User: An arginine stands out on the strands of this target, a YybH family protein from Pseudoteredinibacter, where it meets both aromatic and acidic side chains of a 67-residue minibinder.

Target: MKMLKMITISAMTFLLGSSLAFAELTLHQTIDKHNNVLAEAIMQGDIERLSDSHAYTDDAYVYAPSTPTVHGKENIREFWEGVIQAGAKHVSLEIHDVHNSGELAYAVGTLRFVDTSGQASDSRYLLVFKKDGEQWKLHLDMWTPSVTSK

Starting binder: DDDDDDFDDDGIEEWEKDAVDHLKELFKEAGVDFGEVLEMVRRNYPDEDDFFEYIPYRLEEAVEEQQ

A model of the two together, with the target as the first chain:
């Protein structure tokens, strides 16, 4: 009976540890995942990468330069399909600062975009996340092209 | 056609004004300290004359309204 008790205790500890690891995905890791998934999808032309249900809240907003406000996860998917169809040589996002207050979080950073002609631009972005259960989901996504780069 | 000297209109379109109004509502609903948001934005973008300049302006208004 000693081995059975030890196995039970080990299994319980393992299950608890595993649950805590899944429940404690950090805000920074969430933002990195979103940024990498988005950048990779645009550069690879892979819209199915944007089907991750945890990227945007169901009623999220995108405020993009010279574009009507995009509201709702399905409309946001269509927006990114348009960006992917236009194509890009390079997309990178740098996180400059992240802060959270309760179940709201916000981050600022820089988006670099190089279009298919090789024209580079830098934009500032501001992201607002809402905590939904144990997951941070992107609720407000805004950026502007600040300057055309060479 | 924006030929005015009003700096708010040259780099700030209606979609950005709508975004900032929405940010203000979200932060207010969450009880976010607007002073902390303003400080973070200005620390990271102190020399920008573009869209993020409008954000600190609107957050400063929100801080004053809380007092």
């Amino acid at each position: 009976m000693k081995m059975l008790k030890m196995i039970t205790i080990s299994a319980m500890t393992f299950l608890l540890g595993s649950s805590l690891a899944f429940a404690e995905l950090t805000l920074h890791q969430t933002i990195d995942k979103h940024n990498n998934v988005l950048a990779e999808a645009i550069m690879q032309g892979d819209i199915e990468r944007l089907s991750d249900s945890h990227a945007y809240t169901d009623d999220a907003y995108v405020y993009a330069p010279s574009t009507p406000t995009v509201h709702g996860k399905e409309n946001i998917r269509e927006f990114w399909e348009g960006v992917i169809q236009a194509g890009a040589k390079h997309v990178s996002l740098e996180i400059h600062d992240v802060h959270n207050s309760g179940e709201l979080a916000y981050a600022v950073g820089t988006l670099r975009f190089v279009d298919t002609s090789g024209q580079a631009s830098d934009s500032r972005y501001l992201l607002v996340f809402k905590k939904d259960g144990e997951q941070w989901k992107l609720h407000l996504d805004m950026w502007t092209p600040s300057v055309t780069s060479k | 056609d924006d030929d005015d000297d009003d700096f708010d209109d040259d780099g700030i379109e209606e979609w950005e004004k709508d975004a900032v109004d929405h940010l203000k509502e979200l932060f207010k609903e969450a009880g976010v300290d607007f002073g902390e948001v303003l400080e973070m934005v200005r620390r990271n973008y102190p020399d920008e004359d573009d869209f993020f300049e409008y954000i600190p302006y609107r957050l400063e208004e929100a801080v004053e309204e809380q007092q």

What does the binder substitution F52→W do?

Model: All structures and binding effects here are calculated, with none measured. F52, in helix 3, rests on that arginine, target R124, and on L126. With tryptophan, predicted affinity is higher, and this variant becomes the reference. W52 keeps both contacts, adds target Y125 and hydrogen-bonds to T144, so its larger ring and polar NH probably both help.

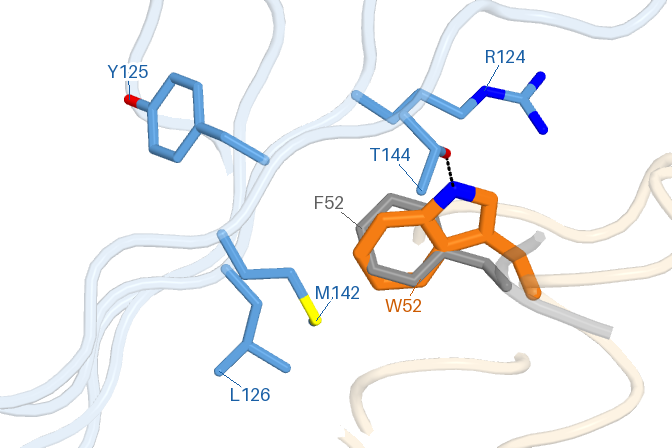
F52→W near target R124, Y125, L126 and T144, with the old side chain gray, the new one orange and target residues blue. Each close-up shows one of several predicted models, with close polar atoms joined by dashes; the discussion ignores those that don't recur across predictions.

User: What about E48→D?

Model: In the reference, this loop glutamate only grazes target V147. Predicted affinity is lower, so E48 stays. The shorter aspartate has no lasting contact, though so small a change hardly explains the result.

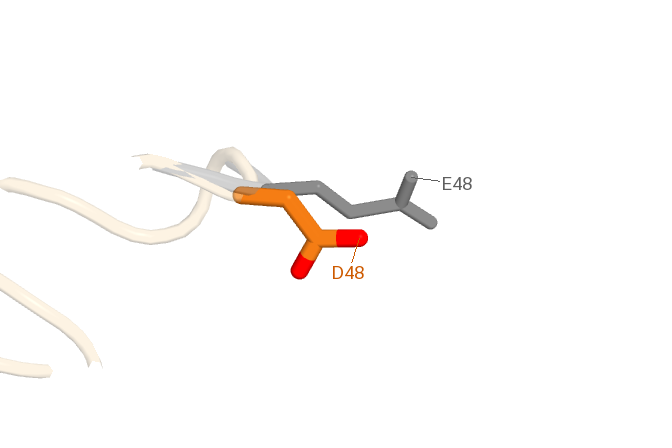
E48→D, with no target residue near enough to draw.

User: And H22→T?

Model: H22, in helix 1, lies against target Y61, Y63 and L140 and hydrogen-bonds to Y63. Threonine gives much lower predicted affinity and is dropped. It keeps the same partners, so they offer no explanation, but a ring may fit better among the tyrosines.

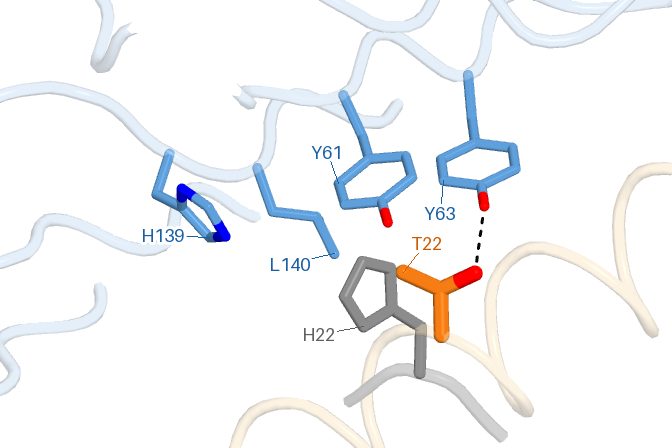
H22→T beside target Y61, Y63 and L140.

User: What if H22→T comes with Y45→L?

Model: H22 has the contacts just described, while loop residue Y45 touches target V108 and R124 and hydrogen-bonds to the G109 backbone. Predicted affinity is lower than the reference's, and neither substitution is kept. L45 loses its hold, and binder D49 loses its salt bridge to target R124. Binder P46 now meets that arginine, but why the pair costs less than T22 alone is unclear.

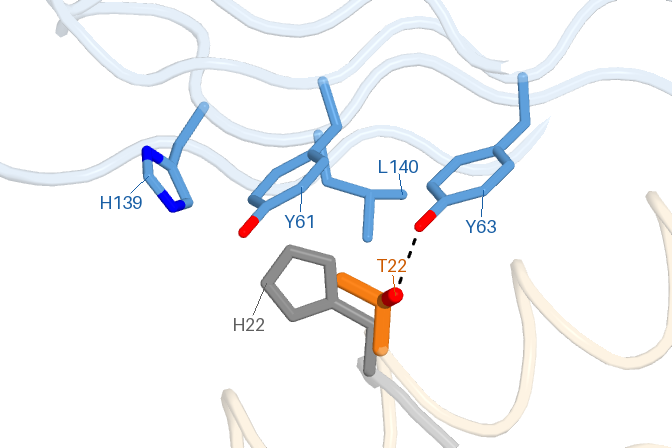
H22→T in the paired variant, near target Y61, Y63 and L140.

User: How does A19→N fare?

Model: A19, in helix 1, nestles against target Y63 and M142. Predicted affinity is far lower, so alanine remains. No reliable binding arrangement emerges, perhaps because a larger, polar group cannot fit this snug spot.

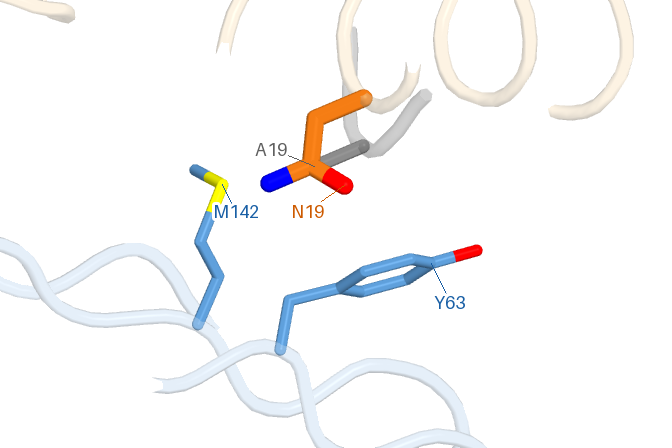
A19→N overlaid on the reference pose, by target Y63 and M142.

User: What about E36→P with E48→D?

Model: E36, in helix 2, brushes target Y106, and E48 brushes V147. Predicted affinity is essentially unchanged, and the reference stands. P36 meets target H99, binder V37 gains a backbone hydrogen bond to Y106, and D48 stays clear of the target. Since D48 alone is unfavorable, proline may offset it.

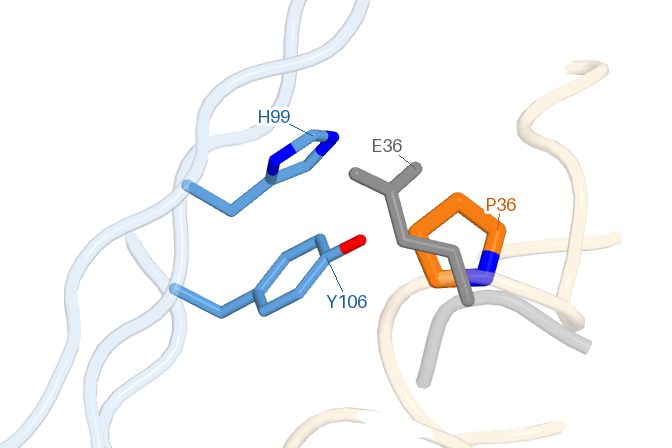
E36→P near target H99 and Y106.

User: And F51→Y?

Model: F51, in helix 3, sits on target M142 and T144. The variant has lower predicted affinity and is set aside. Y51 instead touches target D122, R124 and V147, hydrogen-bonding to R124. The hydroxyl may draw the ring away from a better seat on the methionine.

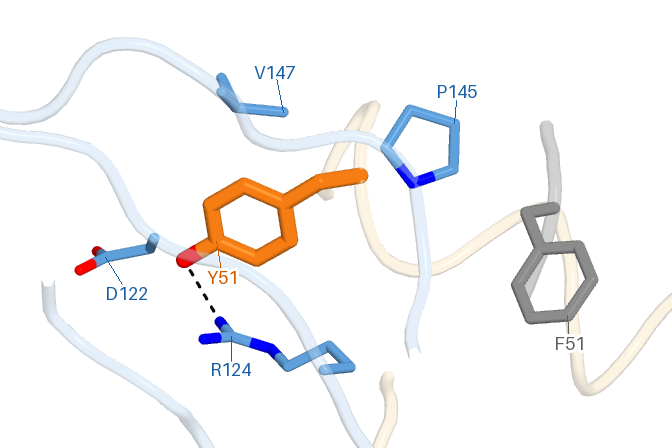
F51→Y near target D122, R124 and V147, with the old binder overlaid on the new pose.

User: What does F27→Y do?

Model: F27, in helix 1, covers target L104, Y106 and V128. Predicted affinity is much lower, so phenylalanine stays. Y27 makes no consistent contact, suggesting that this greasy patch accommodates a hydroxyl poorly.

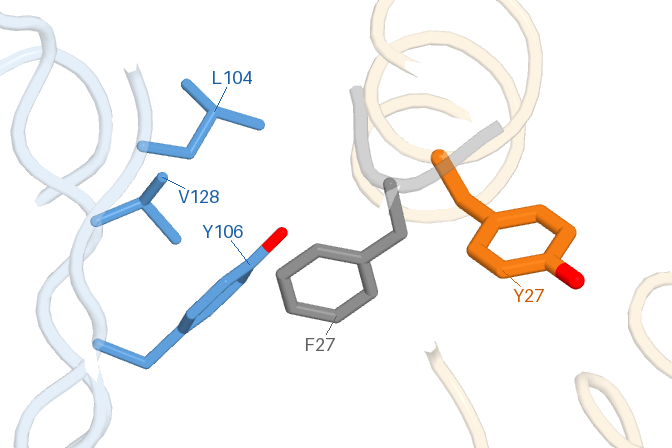
F27→Y by target L104, Y106 and V128.

User: How about M40→T with W52→E?

Model: M40, in helix 2, spans target D97, H99, Y106 and V108, while W52 lies over R124 to L126 and bonds to T144. Together they give far lower predicted affinity and are discarded. T40 hydrogen-bonds to H99 and Y106 but loses V108, and E52 disengages. Lost nonpolar coverage is a plausible cause, though the cost cannot be divided between them.

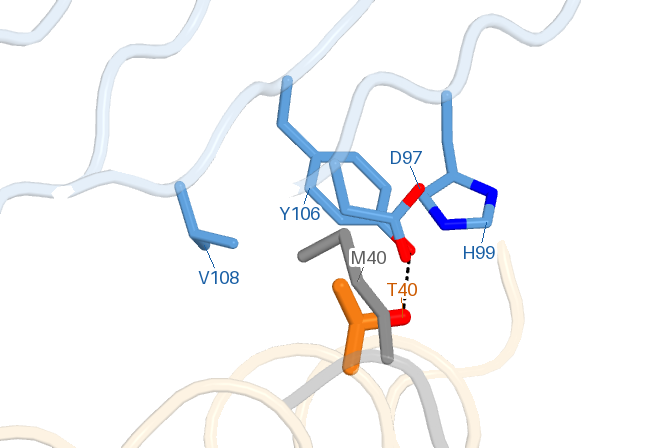
M40→T among target D97, H99, Y106 and V108.

User: And F27→Y with N44→S?

Model: F27 covers its nonpolar patch, and N44, in helix 2, touches target V108 and hydrogen-bonds to D97. Predicted affinity is lower, so the reference holds. Y27 retains only target Y106, while S44 touches H96 and V108 without the D97 bond. The loss is milder than with Y27 alone, so serine may ease the fit here.

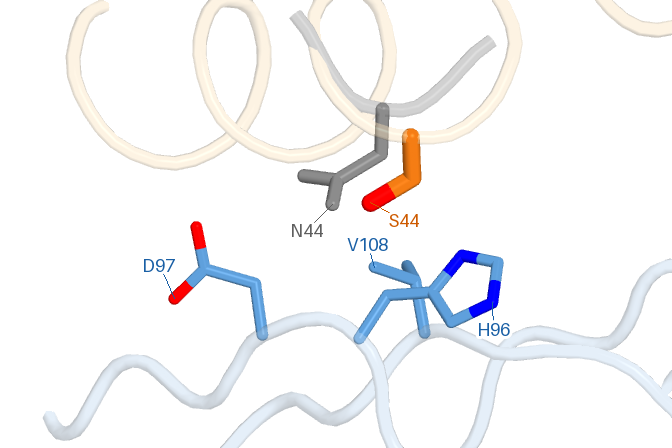
N44→S near target H96, D97 and V108.

User: What happens with W52→S?

Model: This replaces the ring that lies over target R124 to L126 and bonds to T144. Serine yields lower predicted affinity and is not adopted. It has no persistent contact, probably being too short to reach the strands.

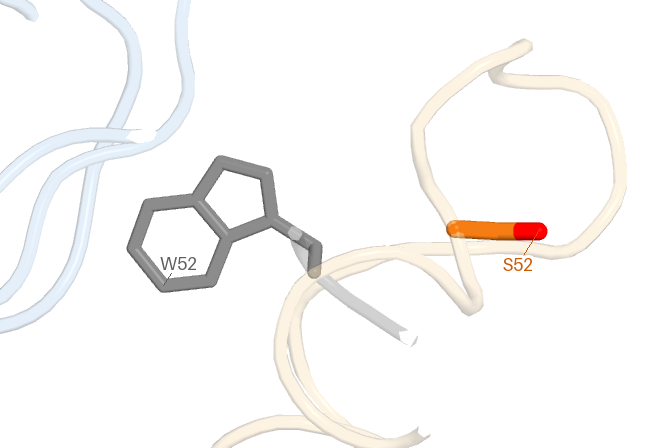
W52→S, with the old binder overlaid on the new pose and no target residue near enough to draw.

User: And A30→K with W52→I?

Model: A30, in helix 1, touches target L104, and W52 has the same partners as before. Predicted affinity is lower for the pair, which is dropped. K30 keeps L104 and adds a salt bridge to target E103, but I52 holds only R124. Reduced coverage at 52 would fit the other variants, although neither substitution is isolated.

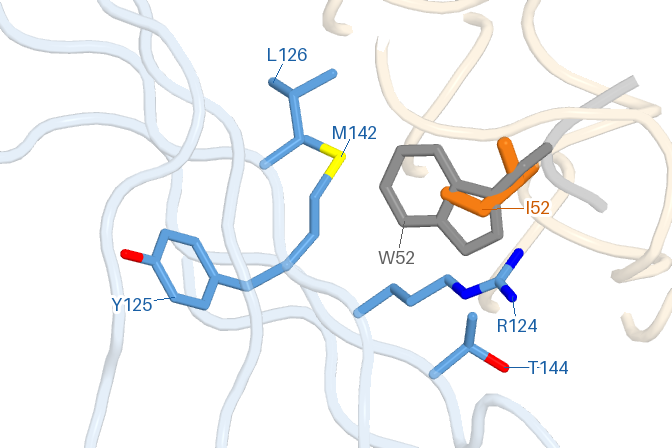
W52→I near target R124, Y125, L126 and T144.

User: What about A30→L?

Model: Again the starting point is alanine against target L104. Predicted affinity is much lower, and A30 remains. The model finds no dependable pose. Branched leucine may crowd a spot from which flexible lysine can reach outward.

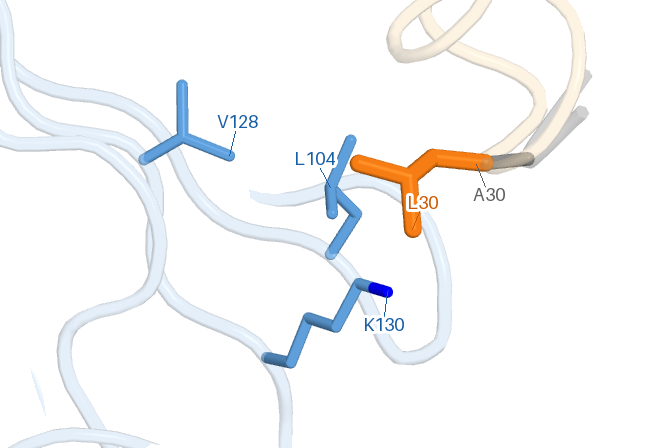
A30→L overlaid on the reference pose, by target L104, V128 and K130.

User: How does E36→D do?

Model: E36 makes only glancing contact with target Y106. Aspartate has lower predicted affinity and is not kept. Its contact is just as faint, leaving the cause unclear.

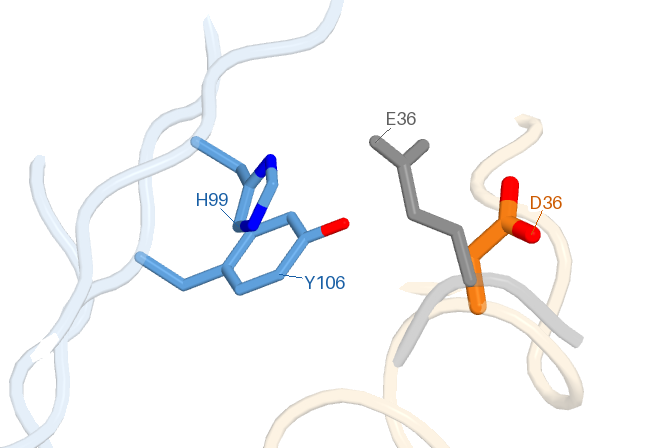
E36→D near target H99 and Y106.

User: And D18→L?

Model: D18, in helix 1, skims target Y63. Predicted affinity is lower, so aspartate stays. Leucine also only skims it, apparently finding little to bury against, though the contacts do not account for a loss.

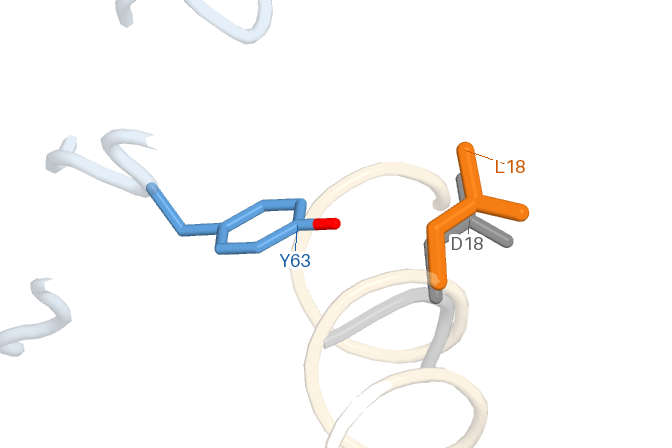
D18→L beside target Y63.

User: What about E36→P with I55→V?

Model: E36 grazes target Y106, and I55, in helix 3, grazes M142. Predicted affinity is higher, and both substitutions enter the reference. V55 sits clear of the target, while P36 meets H99. As in the earlier proline variant, binder V37 gains a backbone hydrogen bond to Y106, and binder L26 and V32 reach L104. Proline may reseat this region, but neither substitution appears alone.

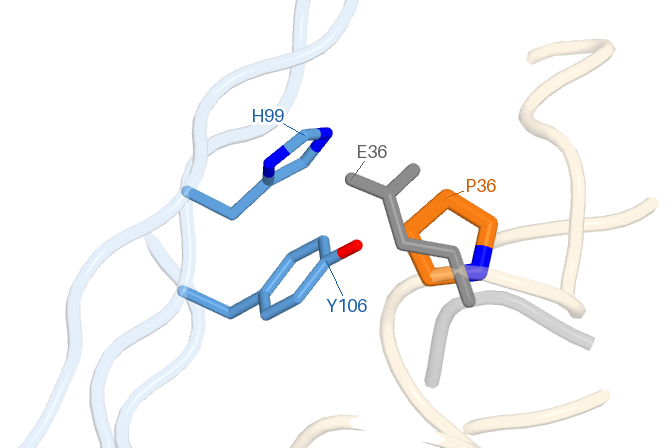
E36→P in the variant with V55, near target H99 and Y106.

User: And D49→A?

Model: Loop residue D49 forms a salt bridge with target R124 and touches V147. With alanine, predicted affinity is higher, making this the reference. A49 touches target V147 and S149 and pairs backbone to backbone with V147, while binder D47 does likewise with S149. The small side chain probably lets the loops align, and binder E48 now bridges to R124.

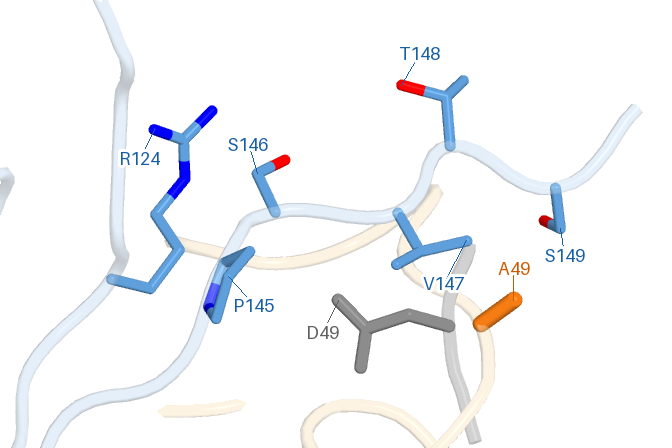
D49→A near target R124, V147 and S149.

User: Which design is best overall, and what does this target want?

Model: The best carries E36→P, D49→A, F52→W and I55→V, with much higher predicted affinity than the start and a confidently modelled interface.

Final binder: DDDDDDFDDDGIEEWEKDAVDHLKELFKEAGVDFGPVLEMVRRNYPDEADFWEYVPYRLEEAVEEQQ

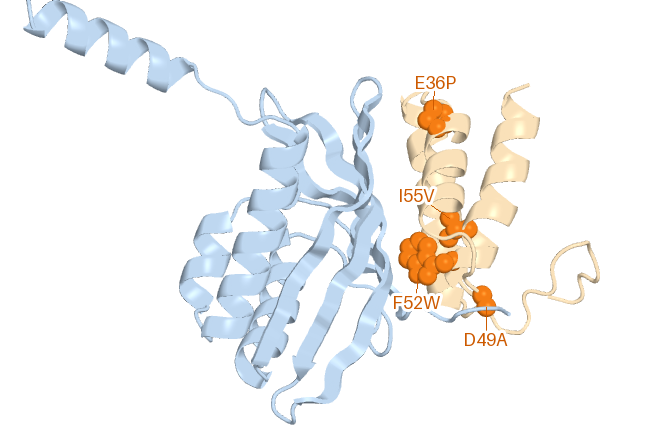
The final complex, with the target pale blue, the binder pale orange and the changed side chains as orange spheres.

The predictions favor broad, mostly nonpolar coverage of the target's strands. Helix 1 calls for small alanines at 19 and 30, histidine at 22 against target Y61, Y63 and L140, and phenylalanine at 27 over L104, Y106 and V128. Further along, the favored design has methionine at 40 across target Y106 and V108, tyrosine at 45 by V108 and R124, phenylalanine at 51 on M142, and tryptophan at 52 over R124 to L126. Proline at 36 is favored in company with valine at 55.

Polar contacts complete the modelled interface: binder R43 and N44 engage target D97, binder E48 pairs with R124, and alanine at 49 allows backbone pairing with the target's loop. The predictions argue against asparagine at 19, leucine at 30, threonine at 22, hydroxyls on the rings at 27 and 51, and smaller side chains at 52.